# Designing a minibinder against ribosomal protein uS11

The target is bacterial uS11, a protein of the small ribosomal subunit. Its site is a face of β-strands with neighbouring loops and helices, which a 77-residue minibinder meets through helices 2 and 3.

Target sequence: MARKKNTKRKVKKNVPLGIAHIHTTFNNTIVTITDLNGNAVTWSSAGALGFKGSRKSTPFAAQLAAEAVAKAAMEHGMVKVETFITGPGPGREAAIRSLQAAGLEITAIKDVTAVPHNGCRPPKPPRG

Starting binder: QPYENLSREELEQLLAELEARFDELMREKGEEYAADEKETLDEQRRLVEEAIRNGNLRFARVYVNIYRAMLDQLAQQ

Modelled complex:
Amino acid sequence: MARKKNTKRKVKKNVPLGIAHIHTTFNNTIVTITDLNGNAVTWSSAGALGFKGSRKSTPFAAQLAAEAVAKAAMEHGMVKVETFITGPGPGREAAIRSLQAAGLEITAIKDVTAVPHNGCRPPKPPRG
Amino acid sequence: QPYENLSREELEQLLAELEARFDELMREKGEEYAADEKETLDEQRRLVEEAIRNGNLRFARVYVNIYRAMLDQLAQQ
Repeated sequence: MARKKNTKRKVKKNVPLGIAHIHTTFNNTIVTITDLNGNAVTWSSAGALGFKGSRKSTPFAAQLAAEAVAKAAMEHGMVKVETFITGPGPGREAAIRSLQAAGLEITAIKDVTAVPHNGCRPPKPPRG
Repeated sequence: QPYENLSREELEQLLAELEARFDELMREKGEEYAADEKETLDEQRRLVEEAIRNGNLRFARVYVNIYRAMLDQLAQQ
């Protein structure tokens, strides 16, 4: 039987261009896609996908989080994203590749990890 | 960028309001119900705080909107 009638072009937002925000820590990976004004379109994280403990910081968890988010964004019409990366976790490259593999064109990649006006080094990763 | 003080204060006020909303949701849902979402929300809140502290108010605005969207989604569950 049909699920939601909402499968058709219900134009909530036609958002062809967006920004992917990938935030990685040693405990989690959060992937969020916004429009160019910063309004959130969709998000996911390793925890929201059910990963537990150290598995939340793996490249595989990051890949699945990014894939889920990319597919949801493409349902809103997204085609291209600029990608902003925060944090040193091991999943950042996997997340980027997963966005591309799902079908989004990445127009730029910027590392925006905590860079205040004096070139502070990144925060130390927590051990946990 | 002399007007960032007004924007900074508005962002701090908005963050405080969203933190209060987060606390209410945790009481209503129970911490066991939203444990993994709580960690994600805490991480997002820290991104807002860091952006404000670093004076990066454009990113702070983006990050706080994401935090609000996460709270909205949690409230609907």

All structures and effects here are a model's predictions, plausible but untested by experiment. Each round alters the parent sequence, meaning the best design so far. Substituted residues belong to the binder, and the partners they touch belong to the target.

## Along helices 2 and 3

Round 1 pairs D36E with Q73M. Asp36 rests on target Gly47 and forms a salt bridge with Lys52, while Gln73 packs against and hydrogen-bonds to Trp43. The variant's predicted affinity sinks below the parent's. It finds no reliable pose, so neither substitution can be singled out.

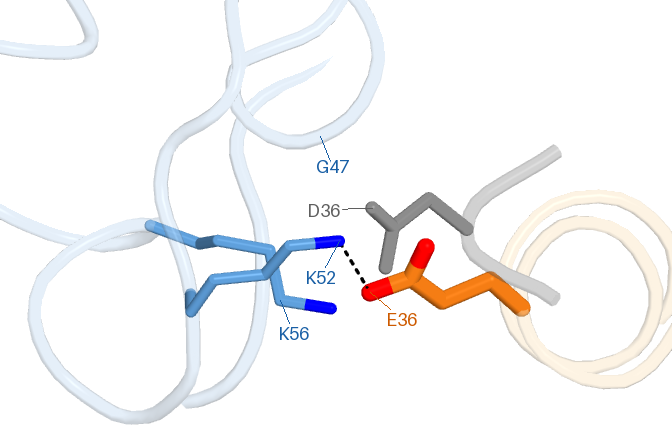
D36E near target Gly47, Lys52 and Lys56, with the old side chain gray, the new one orange and target residues blue. These views use one predicted model apiece and draw its polar contacts as dashes; the text goes by what most predictions agree on, which may be fewer bonds.

Round 2 brings N54Y and M70W. Asn54 grazes Ala114 and Pro116, and Met70 lies against Trp43. The binder is now predicted to bind less readily. Its placement is uncertain, perhaps because one of the larger rings does not fit.

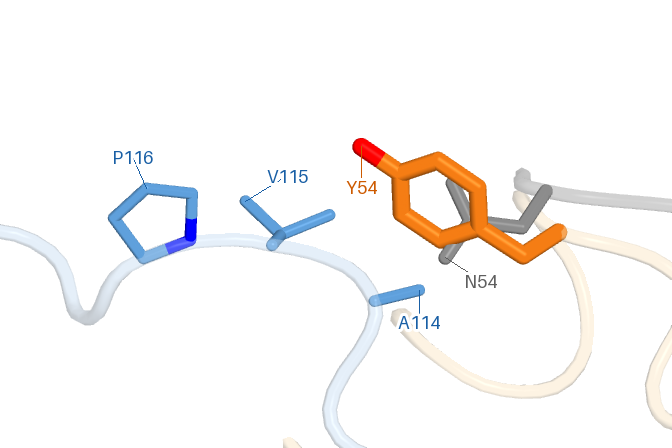
N54Y beside target Ala114, Val115 and Pro116.

Round 3 makes E50L and A51F, at positions without lasting target contact. Together they improve predicted binding, and both are carried forward. Leu50 reaches Ala114, and Phe51 covers Thr86 and Ala114, probably burying more nonpolar surface. Binder Tyr63 gains packing and a hydrogen bond with His21, while binder Val62 leaves Gly38.

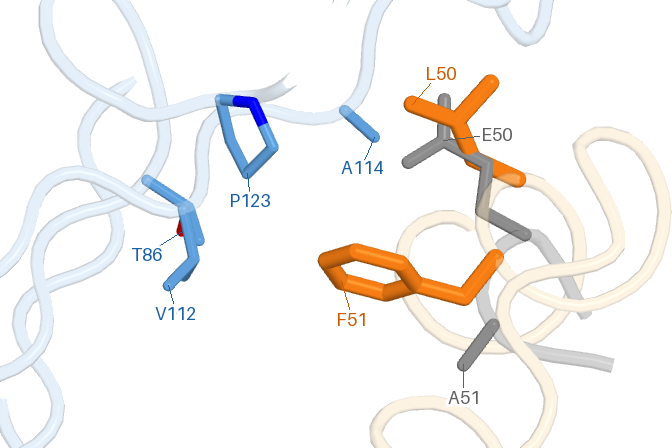
A51F and E50L with target Thr86, Val112 and Ala114.

Round 4 alters the binder by N54L and M70W, where Asn54 skims the loop from Ala114 to His117 and Met70 meets Trp43. The modelled grip loosens sharply. No dependable pose emerges, and the shared substitution with round 2 makes Trp70 the likelier cause.

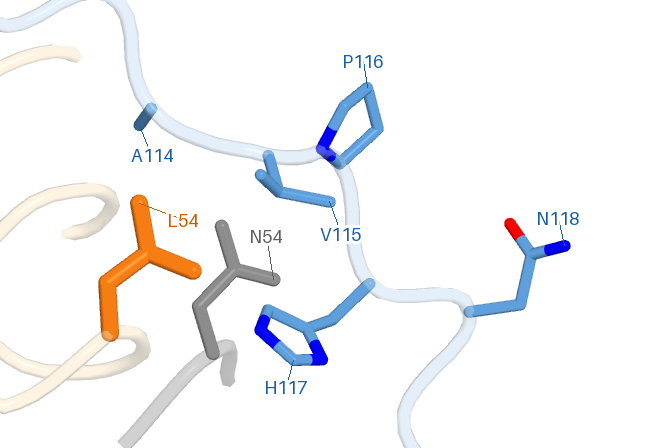
N54L along target Ala114 to Asn118.

## The strand face and its borders

Round 5 combines E39A and I66V. Glu39 forms a salt bridge with Lys56, and Ile66 sits on His21, Thr32 and Thr34. Predicted affinity falls below the parent's. Ala39 loses the bridge, Val66 keeps only Thr32, and binder Asn65 loses hydrogen bonds to Gly38 and Asn39. Either shortened side chain could be responsible.

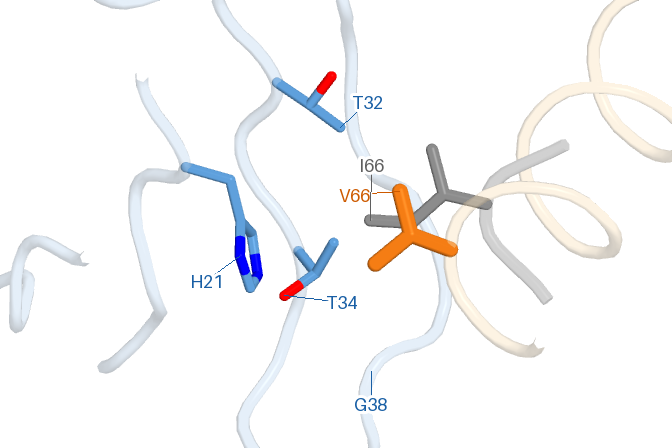
I66V over target His21, Thr32 and Thr34.

Round 6 introduces F51Q and M70F. Phe51 covers Thr86 and Ala114, and Met70 leans on Trp43. The binder is now expected to bind less readily. Phe70 touches both Ile30 and Trp43, but Gln51 only brushes Val112. In the binder, Leu50 also leaves Ala114, and Tyr63 and Asn65 lose hydrogen bonds. These losses may outweigh any gain at position 70.

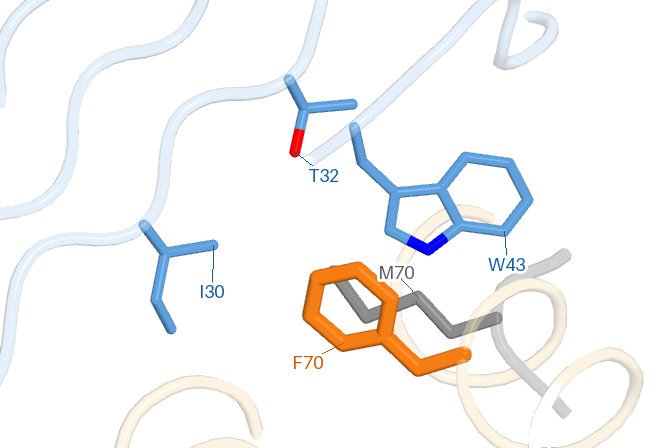
M70F with target Ile30, Thr32 and Trp43.

Round 7 tries T40S and A69G. Thr40 contacts Ile30, Trp43 and Ser45, hydrogen-bonding to the last, while Ala69 grazes target Ala40. The pair improves modelled binding and joins the parent sequence. Ser40 hydrogen-bonds to both Asn28 and Ser45 and still meets Ile30 and Trp43, so dropping the methyl may let the hydroxyl settle better. Gly69 remains peripheral, and binder Gln73 moves its hydrogen bond from Trp43 to the Val41 backbone.

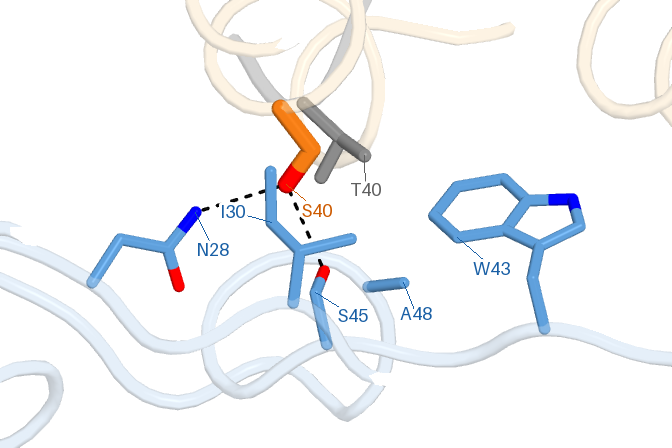
T40S among target Asn28, Ile30, Trp43 and Ser45.

## The target's Ala114 loop and Trp43 strand

Round 8 alters the binder by L50E and V64L; neither old residue holds a steady contact in this parent. The predicted grip stays about as it was, and the parent is retained. Glu50 touches Ala114, and Leu64 stays clear of the target. Binder Asp36 gains Ala48 while contacts with Asn37, Thr86 and His21 lapse. Leucine appears dispensable at position 50.

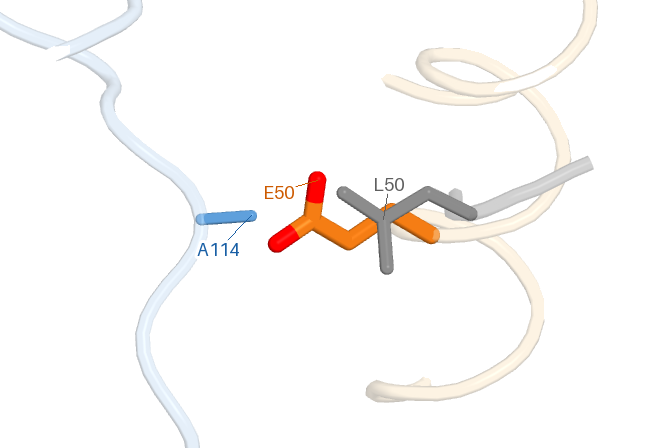
L50E beside target Ala114.

Round 9 pairs E19A with Q73I. Glu19, in helix 1, has no regular partner, while Gln73 lies on Trp43 and hydrogen-bonds to the Val41 backbone. Predicted affinity rises, making this variant the parent sequence. Ile73 spans Ala40, Val41, Thr42 and Trp43, a likelier explanation than Ala19, which stays off the interface. New hydrogen bonds join binder Asn54 to the Val115 backbone and the binder's Met70 backbone to Trp43, although binder Phe51 leaves Thr86 and Val112.

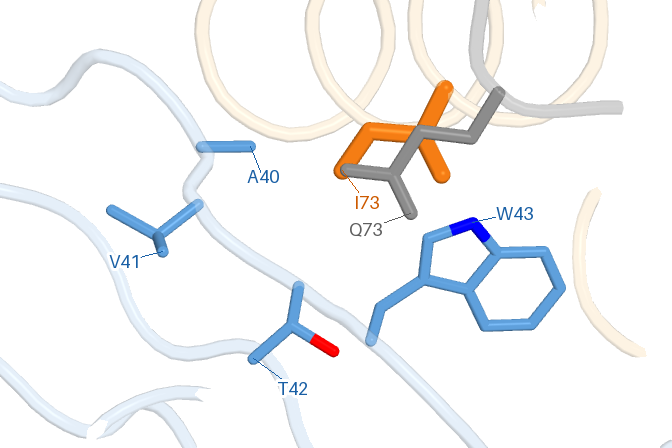
Q73I along target Ala40 to Trp43.

Round 10 brings L41I and N56Q. Leu41 skims Trp43, and Asn56, in a binder loop, has no stable contact. The binder is predicted to bind much as before, so neither is kept. Ile41 settles against Trp43, and Gln56 touches Ala114 and hydrogen-bonds to the Thr113 and Val115 backbones. Lost packing on target Thr86 and Phe84 may cancel these gains.

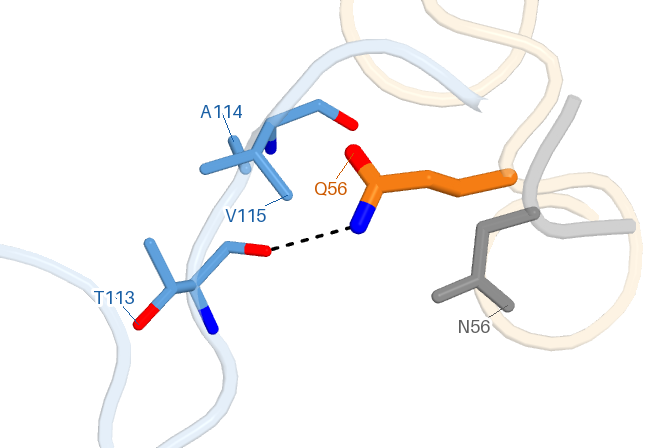
N56Q with target Thr113, Ala114 and Val115.

Round 11 combines L41I with N54A. Leu41 grazes Trp43, while Asn54 rests on Val115 and hydrogen-bonds to its backbone. The pair has little effect on computed binding, and the parent stands. Ile41 again meets Trp43, and Ala54 only brushes the loop. The lost hydrogen bond is either minor or compensated.

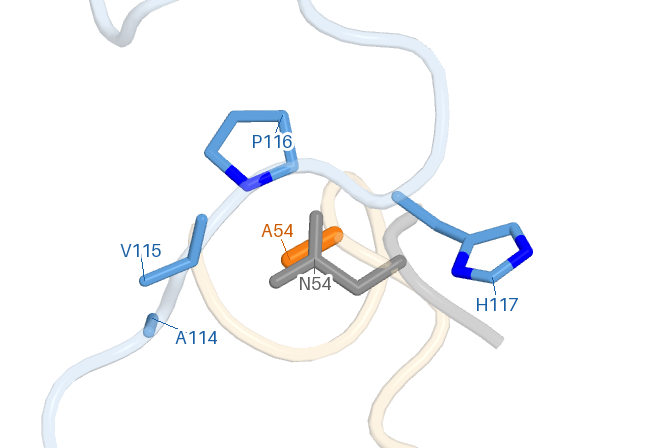
N54A beside target Ala114 to His117.

Round 12 alters the binder by L50F and M70F. Leu50 now lies across Ala114, Val115 and Pro116, and Met70 holds Trp43 through packing and a backbone hydrogen bond. The predicted grip loosens greatly. With no trustworthy pose, crowding by the rigid rings is only a guess, especially as Phe70 finds a place in round 6.

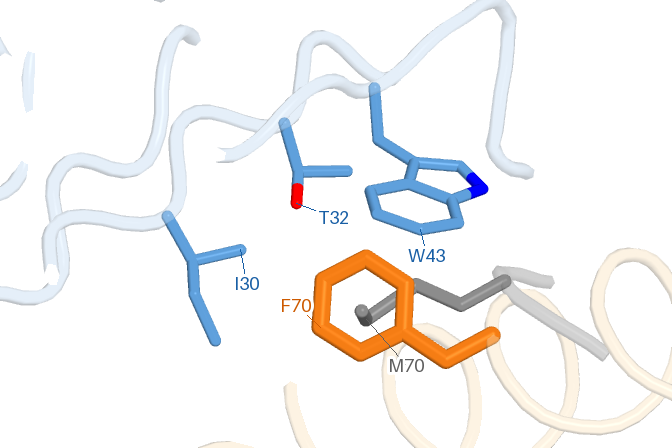
M70F near target Ile30, Thr32 and Trp43.

Round 13 makes Q1E and E37K. Gln1 has no lasting contact, and Glu37 rests on Trp43. Computed affinity drops below the parent's. Glu1 stays free, and Lys37 keeps Trp43 and adds Ala48, so contacts do not explain the drop. A positive charge may suit this lysine-rich target poorly.

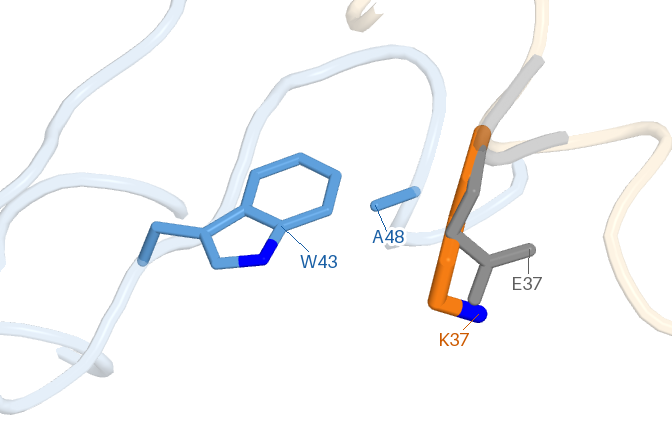
E37K with target Trp43 and Ala48.

Round 14 introduces E37W and N54W, replacing the glutamate on Trp43 and the asparagine bonded to Val115. The binder is now modelled as binding less readily. Trp37 touches Trp43 and Ala48, and Trp54 covers Ala114 to Pro116. The Val115 hydrogen bond goes, and binder Leu47 leaves Thr86, so the added bulk may disturb the fit.

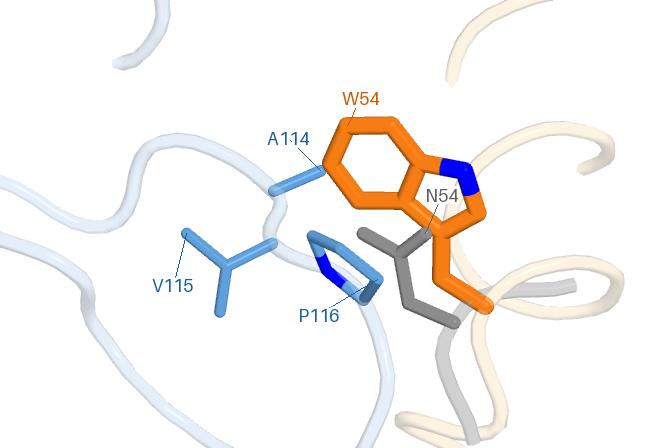
N54W against target Ala114, Val115 and Pro116.

Round 15 tries R68L and M70E. Arg68 lightly touches Asn39, and Met70 engages Trp43. Together they severely impair predicted binding. No reliable pose remains; a plausible cause is the cost of burying a carboxylate beside the target's indole ring.

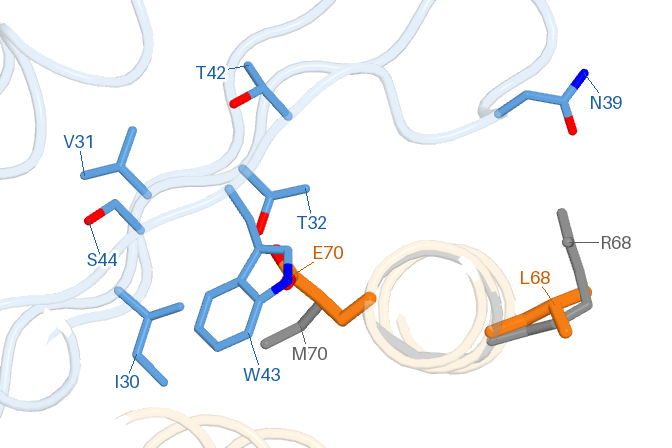
M70E and R68L, laid onto the parent's pose, near target Ile30, Asn39 and Trp43.

## Across the sheet, from target Phe84 to Asn28

Round 16 alters the binder by L41I and F59W. Leu41 skims Trp43, and Phe59 sits on Phe84 and Val112. The expected grip is essentially unchanged, and the parent stays. Ile41 meets Trp43, while Trp59 keeps the same partners as Phe59, suggesting that the larger ring adds little.

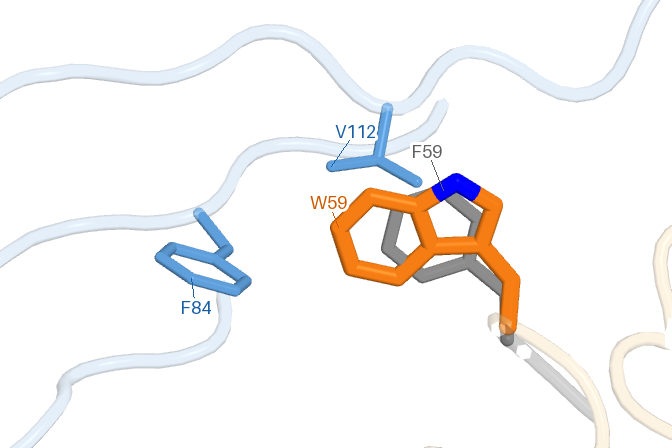
F59W with target Phe84 and Val112.

Round 17 pairs E39F with Q44D. Glu39 bridges to Lys56, and Gln44 grazes His23 and Ile30. Predicted affinity sinks below the parent's. Phe39 lies against Asn27, Asn28 and Lys56, Asp44 hydrogen-bonds to His23, and binder Glu43 to Thr25. These additions may not repay the salt bridge, which is also lost in round 5.

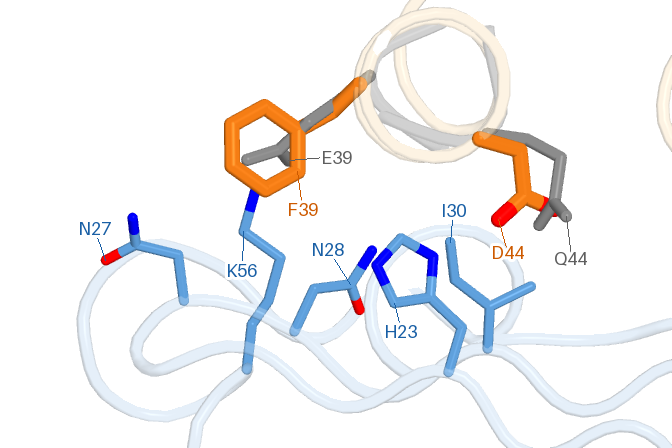
E39F and Q44D among target His23, Asn27, Asn28 and Lys56.

## Helix 2 around binder position 51

Round 18 brings F51L and N54R. Phe51 rests on Ala114, and Asn54 bonds to Val115. The binder is predicted to bind about as before, leaving the parent in place. Leu51 has no steady partner, but the Arg54 backbone hydrogen-bonds to His117 and binder Tyr63 settles on His21, possibly compensating.

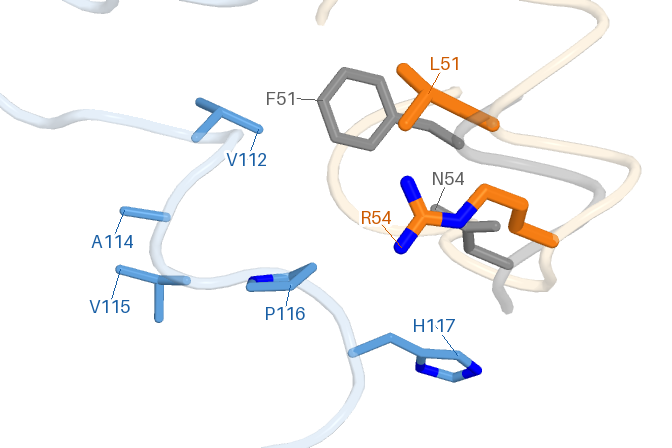
N54R and F51L near target Val112, Ala114, Val115 and His117.

Round 19 combines L41Y and F51M, where Leu41 brushes Trp43 and Phe51 meets Ala114. The pair impairs modelled binding. Tyr41 lies against Trp43, while Met51 scarcely reaches Thr86 and Val112. Binder Asn54 and Met70 lose their hydrogen bonds, suggesting a shift felt at both ends of the interface.

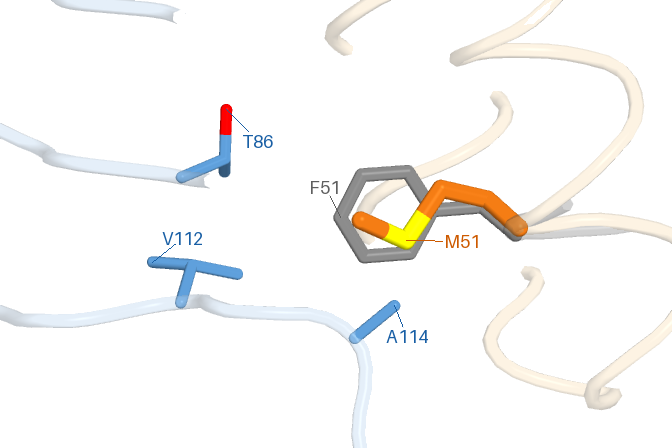
F51M with target Thr86, Val112 and Ala114.

## The whole interface

The best design comes from round 9 and carries E19A, T40S, E50L, A51F, A69G and Q73I. It is predicted to bind far better than the starting binder, with a confidently modelled interface.

Final binder: QPYENLSREELEQLLAELAARFDELMREKGEEYAADEKESLDEQRRLVELFIRNGNLRFARVYVNIYRGMLDILAQQ

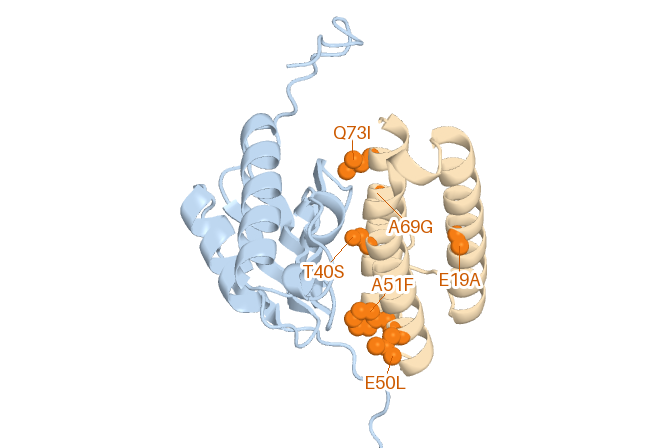
The final complex, with the target pale blue, the binder pale orange and side chains that differ from the start as orange spheres.

Substitutions come in pairs throughout, so preferences at single positions are inferences. Around target Trp43, the predictions favor aliphatic side chains: flexible Met70 and branched Ile73. Nearby, they favor a small hydroxyl at binder position 40, bonding to Asn28 and Ser45, and an acid at position 39, facing Lys56.

Across the sheet, the favored design keeps hydrophobic cover, with binder Ile66 on His21 and Thr32, Leu47 on His23 and Thr86, and an aromatic residue at 59 on Phe84 and Val112. Binder Leu50, Phe51 and Asn54 meet the Ala114 loop, where there is some latitude: variants with Glu50, Leu51, Ala54 or Arg54 hold level.

The predictions disfavor variants that put a ring or an acid at binder position 70, remove the acid at 37 or 39, shorten Ile66, or place glutamine or methionine at 51. Variants with aromatic residues at 41, 50 or 54 also fare worse. Extra contacts alone do not ensure better predicted binding, particularly when existing packing or a salt bridge is given up for them.